Scientist: A loop tyrosine of the target, Fusobacterium acylphosphatase, meets both chains of this antibody Fv.

The target is: MKTYHYIVSGKVQGVGYRFCVGYKLKKLEMRGIIRNLDSGDVEIYLQGEEKKIKDCERYIKLGSPYGKVSNIKKEIVDIKEFSKFNIEY

The starting design is: VH: QVQLQESGPGLVKPSETLSLTCTVSGFSITKSGLHWVRQAPGKGLEWLGVIEYVEMIFYNTPFTSRLTISVDTSKNQFSLKLSSVTAADTAVYYCARATSQGLLHWGQGTLVTVSS VL: EIVLTQSPDFQSVTPKEKVTITCRASQSVRKNLHWYQQKPDQSPKLLIKHATTLESGIPSRFSGSGSGTDFTLTINSLEAEDAATYYCQQLISYPLTFGQGTKLEIK

Predicted starting complex, target first:
Amino acid sequence: MKTYHYIVSGKVQGVGYRFCVGYKLKKLEMRGIIRNLDSGDVEIYLQGEEKKIKDCERYIKLGSPYGKVSNIKKEIVDIKEFSKFNIEY
Amino acid sequence: QVQLQESGPGLVKPSETLSLTCTVSGFSITKSGLHWVRQAPGKGLEWLGVIEYVEMIFYNTPFTSRLTISVDTSKNQFSLKLSSVTAADTAVYYCARATSQGLLHWGQGTLVTVSS
Amino acid sequence: EIVLTQSPDFQSVTPKEKVTITCRASQSVRKNLHWYQQKPDQSPKLLIKHATTLESGIPSRFSGSGSGTDFTLTINSLEAEDAATYYCQQLISYPLTFGQGTKLEIK
């Protein structure tokens, strides 16, 4: 299954980013995982209907009310299918 | 200048609903994360919940069945309702706004006493 | 849920002495730990953000250190006005949690 991999940089940890983004991605019925990295970035693996990816990317960029996304690194990977969207530490 | 001010009844009877309003100025409530925190007399701070982007609500686990957070954008207010109160809900209630740097802006707090 | 445990719960301190307060997280919060000061009958006041950065207007005698699970708030020459209760707080994961508080009193 095609999987989108994002590394999100900015003021994205400690400001509700994962929870706001995770809320929207679950609502769009996507699969995958969002987690904090030791670098201060947020990592996202995203699977689901291709037609929804553009909307997902809008929410990934929007983030939370008190954070700021400064950069998003995107790539496509081929990894094991997720059963749901998980918000991890 | 950012300001938050709690208002509501200081005395609530057991089993009734505690209702508080936080009136805000100096920032956009539709682009904000708005929090409720309480402190029982002589005790520590307890986070109750947040509403983000006037839509996304996250409650602290013990309160999920009793707590409602809502927003009235036309009045620059957000509100807390806590149902079925007991004496254990007696506390000072604070509204707060988070920034990327923490809970930076706090209201003055309002004491709510639950008593017959 | 991330539990924050402060030590000590209470400390009677002498002016001009160095005071150290600790906060331990049940899992890593990286640098997303904040310190608040609360004086009697006042709202909490943000003191230290992101473990180490002083909020604007906070005296330089306050400092913070740590990363991951172990954090320290230091007052390097206690003043009488520093008698207060101090809380650590994480803002990395909901539910947000505070430490139980550390009360400092002047001897």

What kind of evidence do we have about its variants?

Colleague: Every structure, gain, loss and tie here is computed rather than measured. Numbering is sequential along each chain. HC and LC mark the binder's heavy and light chains, and unprefixed residues are the target's. Each step modifies the reference, the best design so far.

Scientist: HC E52 lies against C20 and that tyrosine, Y66, while LC Y94 rests on F19. Both hydrogen-bond to Y66. How's binding affected by HC E52K with LC Y94L?

Colleague: Negatively, the prediction says. No reliable pose emerges. The charge reversal and the lost phenol may each deprive Y66 of a partner.

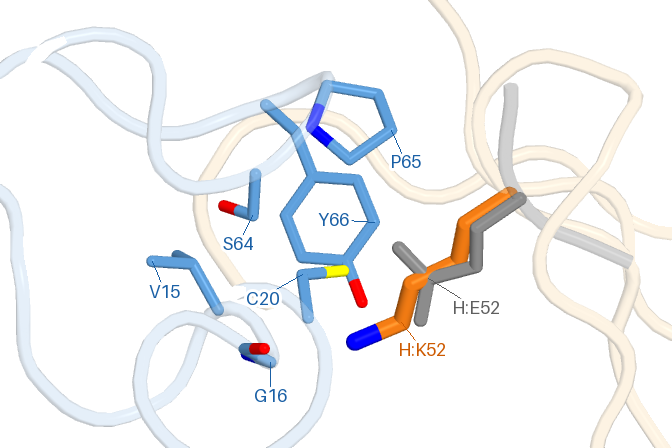
HC E52K is overlaid on the reference pose near C20, P65 and Y66, with the old side chain gray, the new one orange and target residues blue. Dashes in these pictures mark polar contacts in a single prediction; the text counts only contacts that most of the models share.

Scientist: HC T99, in CDR-H3, only grazes Y66. Is HC T99E a gain-of-affinity substitution?

Colleague: No, predicted affinity falls. The pose is uncertain, and so faint an original contact explains little.

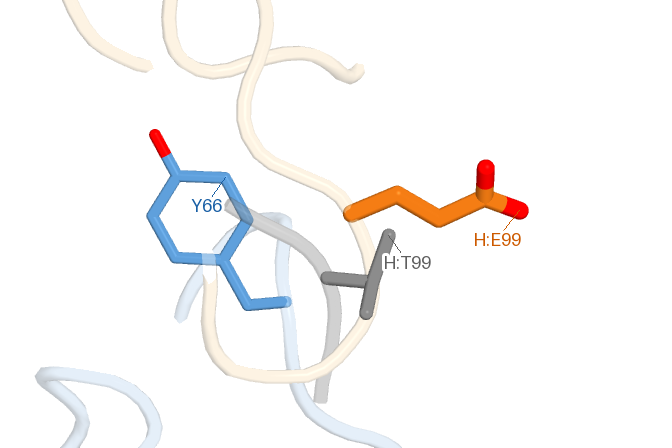
HC T99E is shown beside Y66.

Scientist: HC Q101 brushes K11, and LC N32, in CDR-L1, brushes Q13 and G14. Do HC Q101A and LC N32F together improve or spoil binding?

Colleague: They greatly improve predicted binding, and both enter the reference. HC A101 has no lasting target contact, while LC F32 settles against Q13 and G14. A flat ring plausibly suits the exposed backbone around a glycine, though either substitution could contribute.

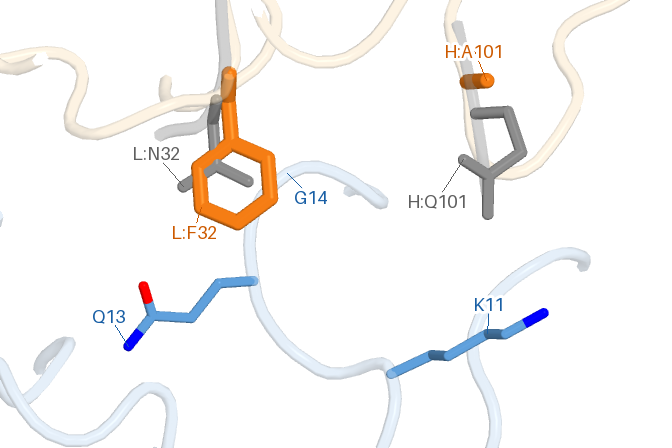
LC N32F and HC Q101A appear with K11, Q13 and G14.

Scientist: HC Y53, in CDR-H2, covers L62, S64 and P65 and hydrogen-bonds to the S64 backbone. Does HC Y53S disrupt association?

Colleague: Yes, severely in the model, leaving no dependable pose. Serine keeps a hydroxyl but probably lacks the reach and surface to engage that stretch.

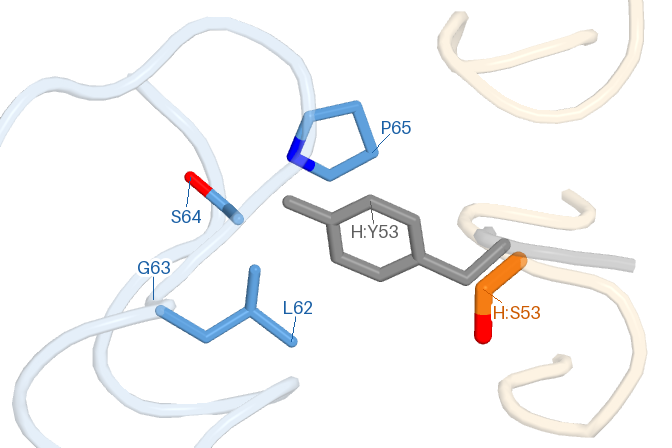
HC Y53S is overlaid on the reference pose beside L62, S64 and P65.

Scientist: LC F32 sits on Q13 and G14, and LC Y94 on F19. LC F32P with LC Y94T would impair recognition: true or false?

Colleague: True, predicted recognition drops sharply. The binder can't be placed with confidence. Losing two aromatic contacts is a likely cause, and proline may also distort its loop.

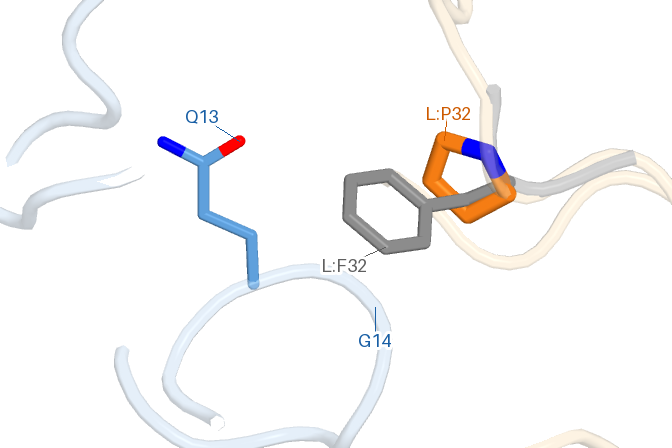
LC F32P is overlaid on the reference pose beside Q13 and G14.

Scientist: HC S100 skims G14, V15 and Y66, while LC S93, in CDR-L3, nestles against F19 and Y89. How's binding affected by HC S100T with LC S93F?

Colleague: Very negatively, as computed. The larger side chains may crowd the interface, but without a trustworthy pose that is a guess.

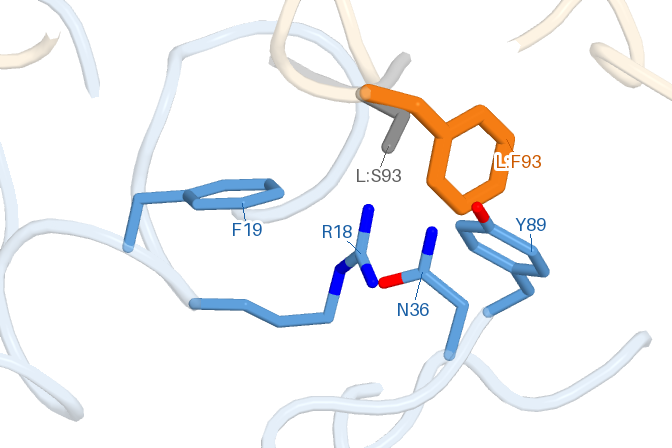
LC S93F is overlaid on the reference pose among R18, F19, N36 and Y89.

Scientist: Next to that same LC S93, LC I92 hydrogen-bonds to R18 through its backbone. Does LC I92Y with LC S93N gain affinity?

Colleague: Yes, predicted affinity rises greatly, making this the reference. LC Y92 keeps the backbone bond and adds packing against N36. LC N93 still meets F19 and Y89 and adds a hydrogen bond to R18. Either addition may help.

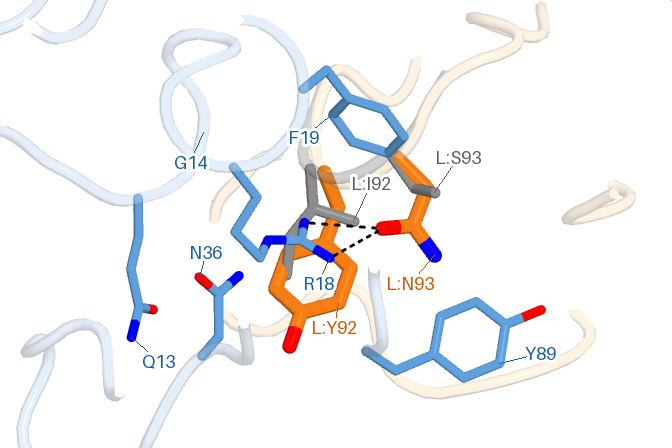
LC I92Y and LC S93N appear with R18, F19, N36 and Y89.

Scientist: LC Y94 still rests on F19. Does LC Y94L alone tend to improve or spoil binding?

Colleague: It is predicted to spoil it badly. Leucine reaches F19, but contacts vanish elsewhere: HC E55 packing with Y23, LC N93 packing with F19, and LC R30's hydrogen bond to the L37 backbone. The ring may help seat the whole Fv.

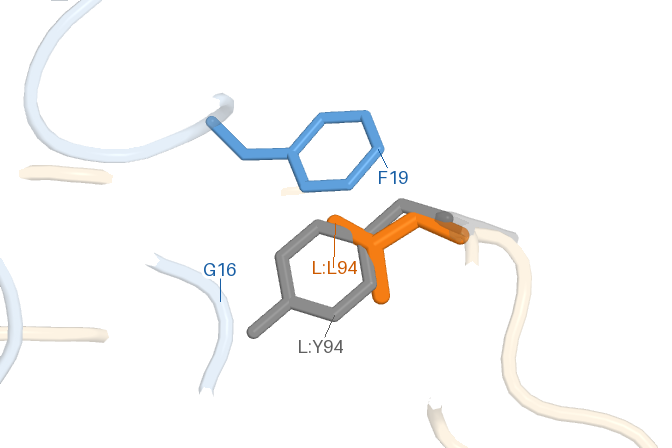
LC Y94L is shown with G16 and F19.

Scientist: HC E55 forms salt bridges with K24 and K27, leans on Y23 and makes a backbone hydrogen bond to it. Does HC E55D, with LC Y94F over F19, disrupt association?

Colleague: Yes, modelled association weakens. LC F94 retains F19. HC D55 keeps the backbone bond and K24 bridge but loses K27 and the Y23 packing. Aspartate may be too short, though the missing tyrosine hydroxyl could also matter.

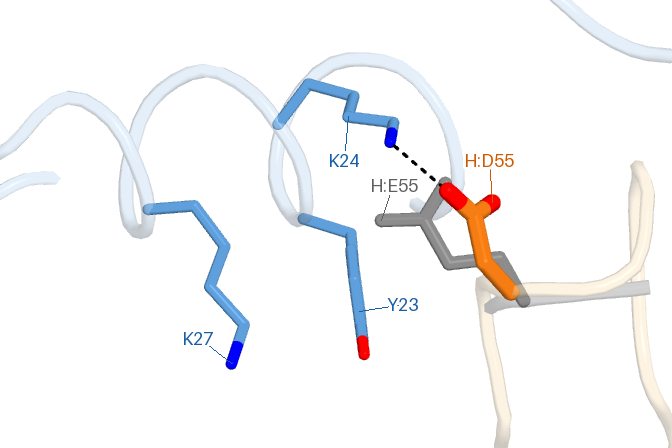
HC E55D is shown with Y23, K24 and K27.

Scientist: HC G33, in CDR-H1, lightly touches P65 and Y66. HC G33T would impair recognition: true or false?

Colleague: True, the predicted loss is large, with no settled pose. Perhaps a side chain doesn't fit there.

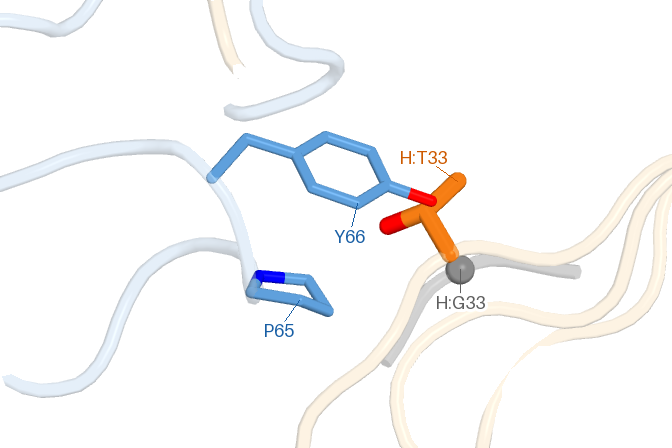
HC G33T is overlaid on the reference pose beside P65 and Y66.

Scientist: LC N93 hydrogen-bonds to R18 and contacts F19 and Y89. How's binding affected by LC N93I?

Colleague: Predicted binding suffers heavily. Isoleucine keeps only Y89, and its nonpolar side chain is probably a poor neighbour for the arginine.

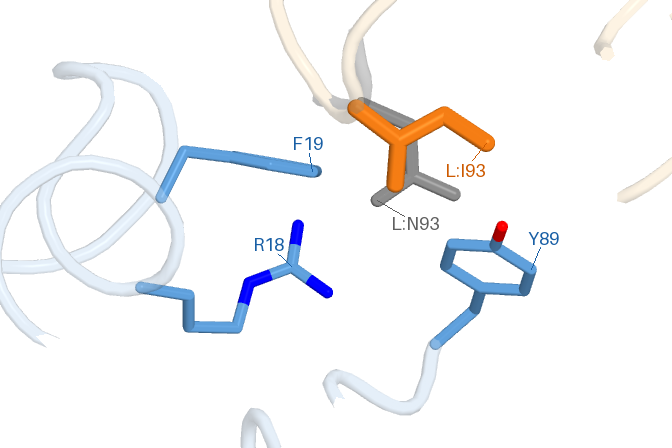
LC N93I is shown with R18, F19 and Y89.

Scientist: Back to HC G33, at the edge of P65 and Y66. Is HC G33L a gain-of-affinity substitution?

Colleague: No, computed affinity falls steeply, and the pose is unresolved. Together with threonine, this suggests a need for glycine's small size or backbone freedom.

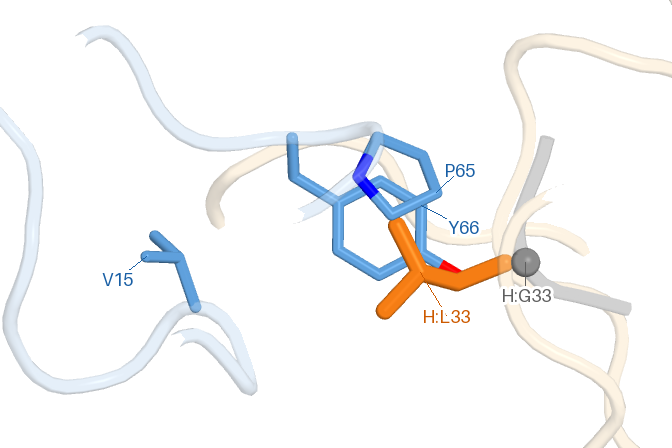
HC G33L is overlaid on the reference pose near V15, P65 and Y66.

Scientist: HC H35 just reaches Y66, and HC M56 lies along the helix at C20, Y23 and K24. Does HC H35F with HC M56V improve or spoil binding?

Colleague: It is expected to spoil it considerably. HC F35 still only grazes Y66, and HC V56 keeps the helix contacts and adds F19. However, HC E55 and HC F58 stop packing against Y23, and LC R30 loses its L37 bond. Either substitution might shift the fit.

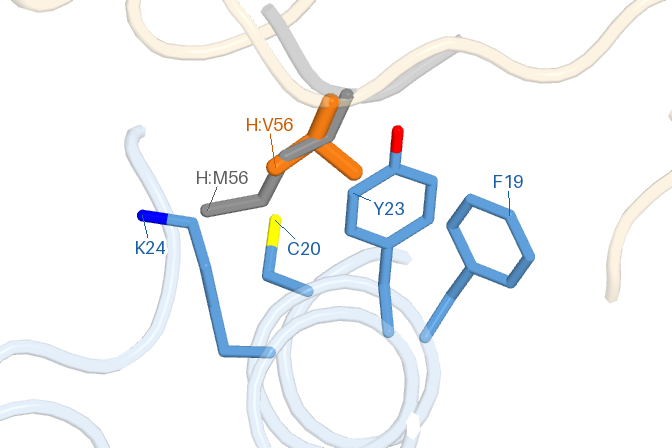
HC M56V is shown with F19, C20, Y23 and K24.

Scientist: Take LC N93 again, with its partners R18, F19 and Y89. Does LC N93D disrupt association?

Colleague: No, predicted association is about the same, so the reference keeps asparagine. Aspartate forms a salt bridge with R18 and retains F19, perhaps offsetting the loss of Y89 packing and of LC R30's bond to L37.

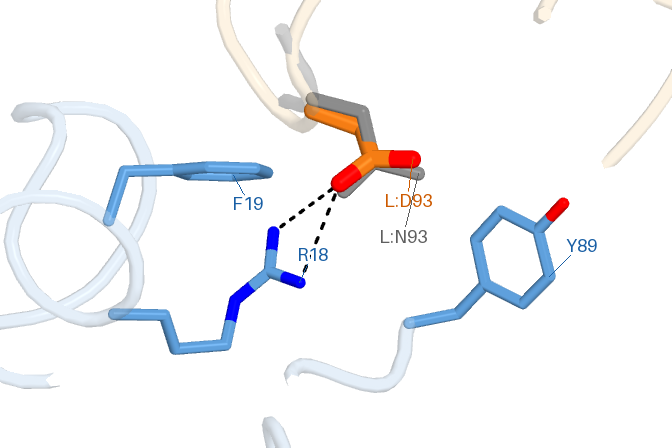
LC N93D is shown with R18, F19 and Y89.

Scientist: HC H35 has only its marginal contact with Y66. HC H35W alone would impair recognition: true or false?

Colleague: True, and strongly so in the prediction. Tryptophan hardly touches Y66 either, while HC S100 gains packing with Y66 and LC Y94 with G16. Those contacts don't explain the loss.

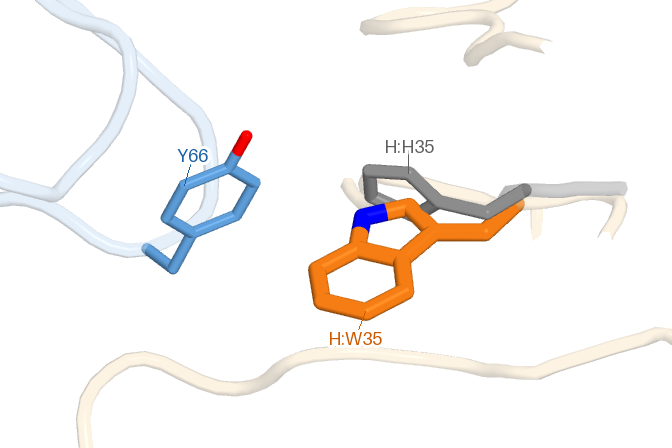
HC H35W is shown beside Y66.

Scientist: LC L91, in CDR-L3, skims G14, V15 and G16. How's binding affected by LC L91R?

Colleague: Positively, by prediction, and it joins the reference. Arginine lies against G14 and V15, while HC S100 replaces HC A98 in packing against Y66. The longer side chain probably reaches the target loop better.

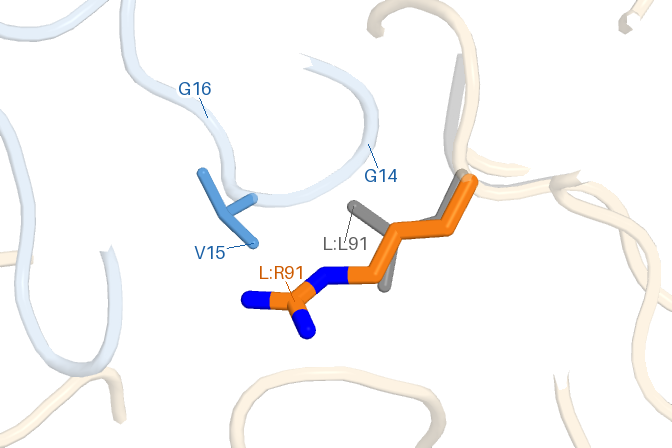
LC L91R is shown with G14, V15 and G16.

Scientist: LC R91 now holds G14 and V15, and HC E55 engages Y23, K24 and K27. Does HC E55D with LC R91M gain affinity?

Colleague: No, predicted affinity declines. HC D55 again loses K27 and the Y23 packing, and LC M91 merely brushes its loop. Contacts around Y66 rearrange, and LC R30 loses its packing and backbone bond with D38. Both substitutions may share the cost.

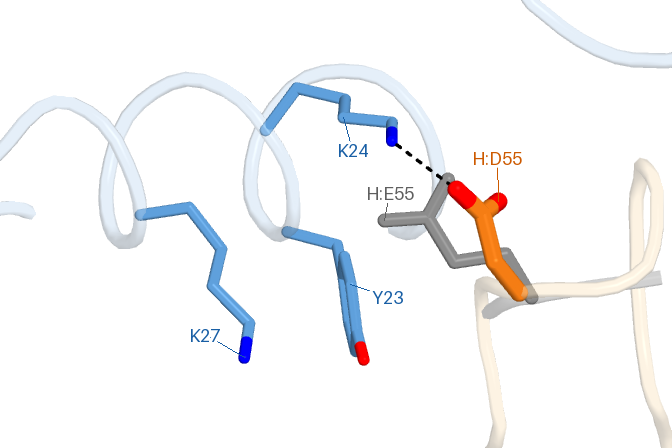
HC E55D appears beside Y23, K24 and K27.

Scientist: LC R30 hydrogen-bonds to Q13 and the D38 backbone, with packing and a salt bridge at D38 too. HC E55 has Y23 and both lysines. Does HC E55Y with LC R30K improve or spoil binding?

Colleague: Modelled binding is far poorer. HC Y55 only rests against K24. LC K30 bonds to Q13 and the L37 backbone but loses D38, and LC R91 no longer packs against G14 and V15. Losing salt bridges on both chains is the likely reason.

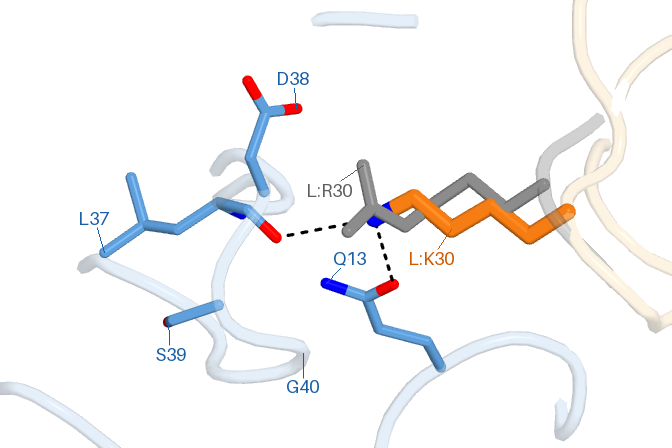
LC R30K is shown with Q13, L37 and D38.

Scientist: Which design ranks best overall?

Colleague: The one carrying HC Q101A, LC N32F, LC L91R, LC I92Y and LC S93N. It is predicted to bind far better than the start, with a confidently modelled interface.

Its sequence is: VH: QVQLQESGPGLVKPSETLSLTCTVSGFSITKSGLHWVRQAPGKGLEWLGVIEYVEMIFYNTPFTSRLTISVDTSKNQFSLKLSSVTAADTAVYYCARATSAGLLHWGQGTLVTVSS VL: EIVLTQSPDFQSVTPKEKVTITCRASQSVRKFLHWYQQKPDQSPKLLIKHATTLESGIPSRFSGSGSGTDFTLTINSLEAEDAATYYCQQRYNYPLTFGQGTKLEIK

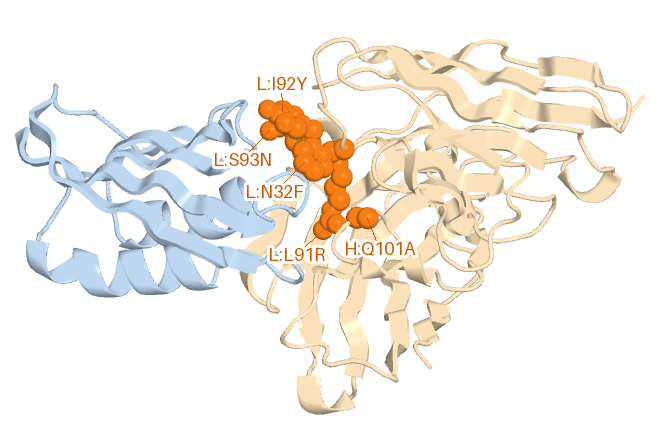
The final complex shows the target in pale blue and the binder in pale orange, with side chains that differ from the start as orange spheres.

Scientist: So what does this target want from a binder?

Colleague: The predictions favor aromatic rings on its loops and helix: HC Y53 on L62, S64 and P65, and LC Y94 on G16 and F19. LC F32 on Q13 and G14 and LC Y92 on N36 fit that pattern, though each comes from a paired step. Y66 is held by HC S32, HC R97 and HC S100, while HC M56 and HC F58 cover the helix.

They also favor arginine at LC 91 against G14 and V15, and asparagine or aspartate at LC 93 facing R18. Paired steps suggest keeping long, complementary charges, with HC E55 toward K24 and K27 and LC R30 toward D38.

They argue against replacing HC G33, enlarging HC H35, putting glutamate at HC 99 or a hydrophobic residue at LC 93, and removing the rings of HC Y53 or LC Y94.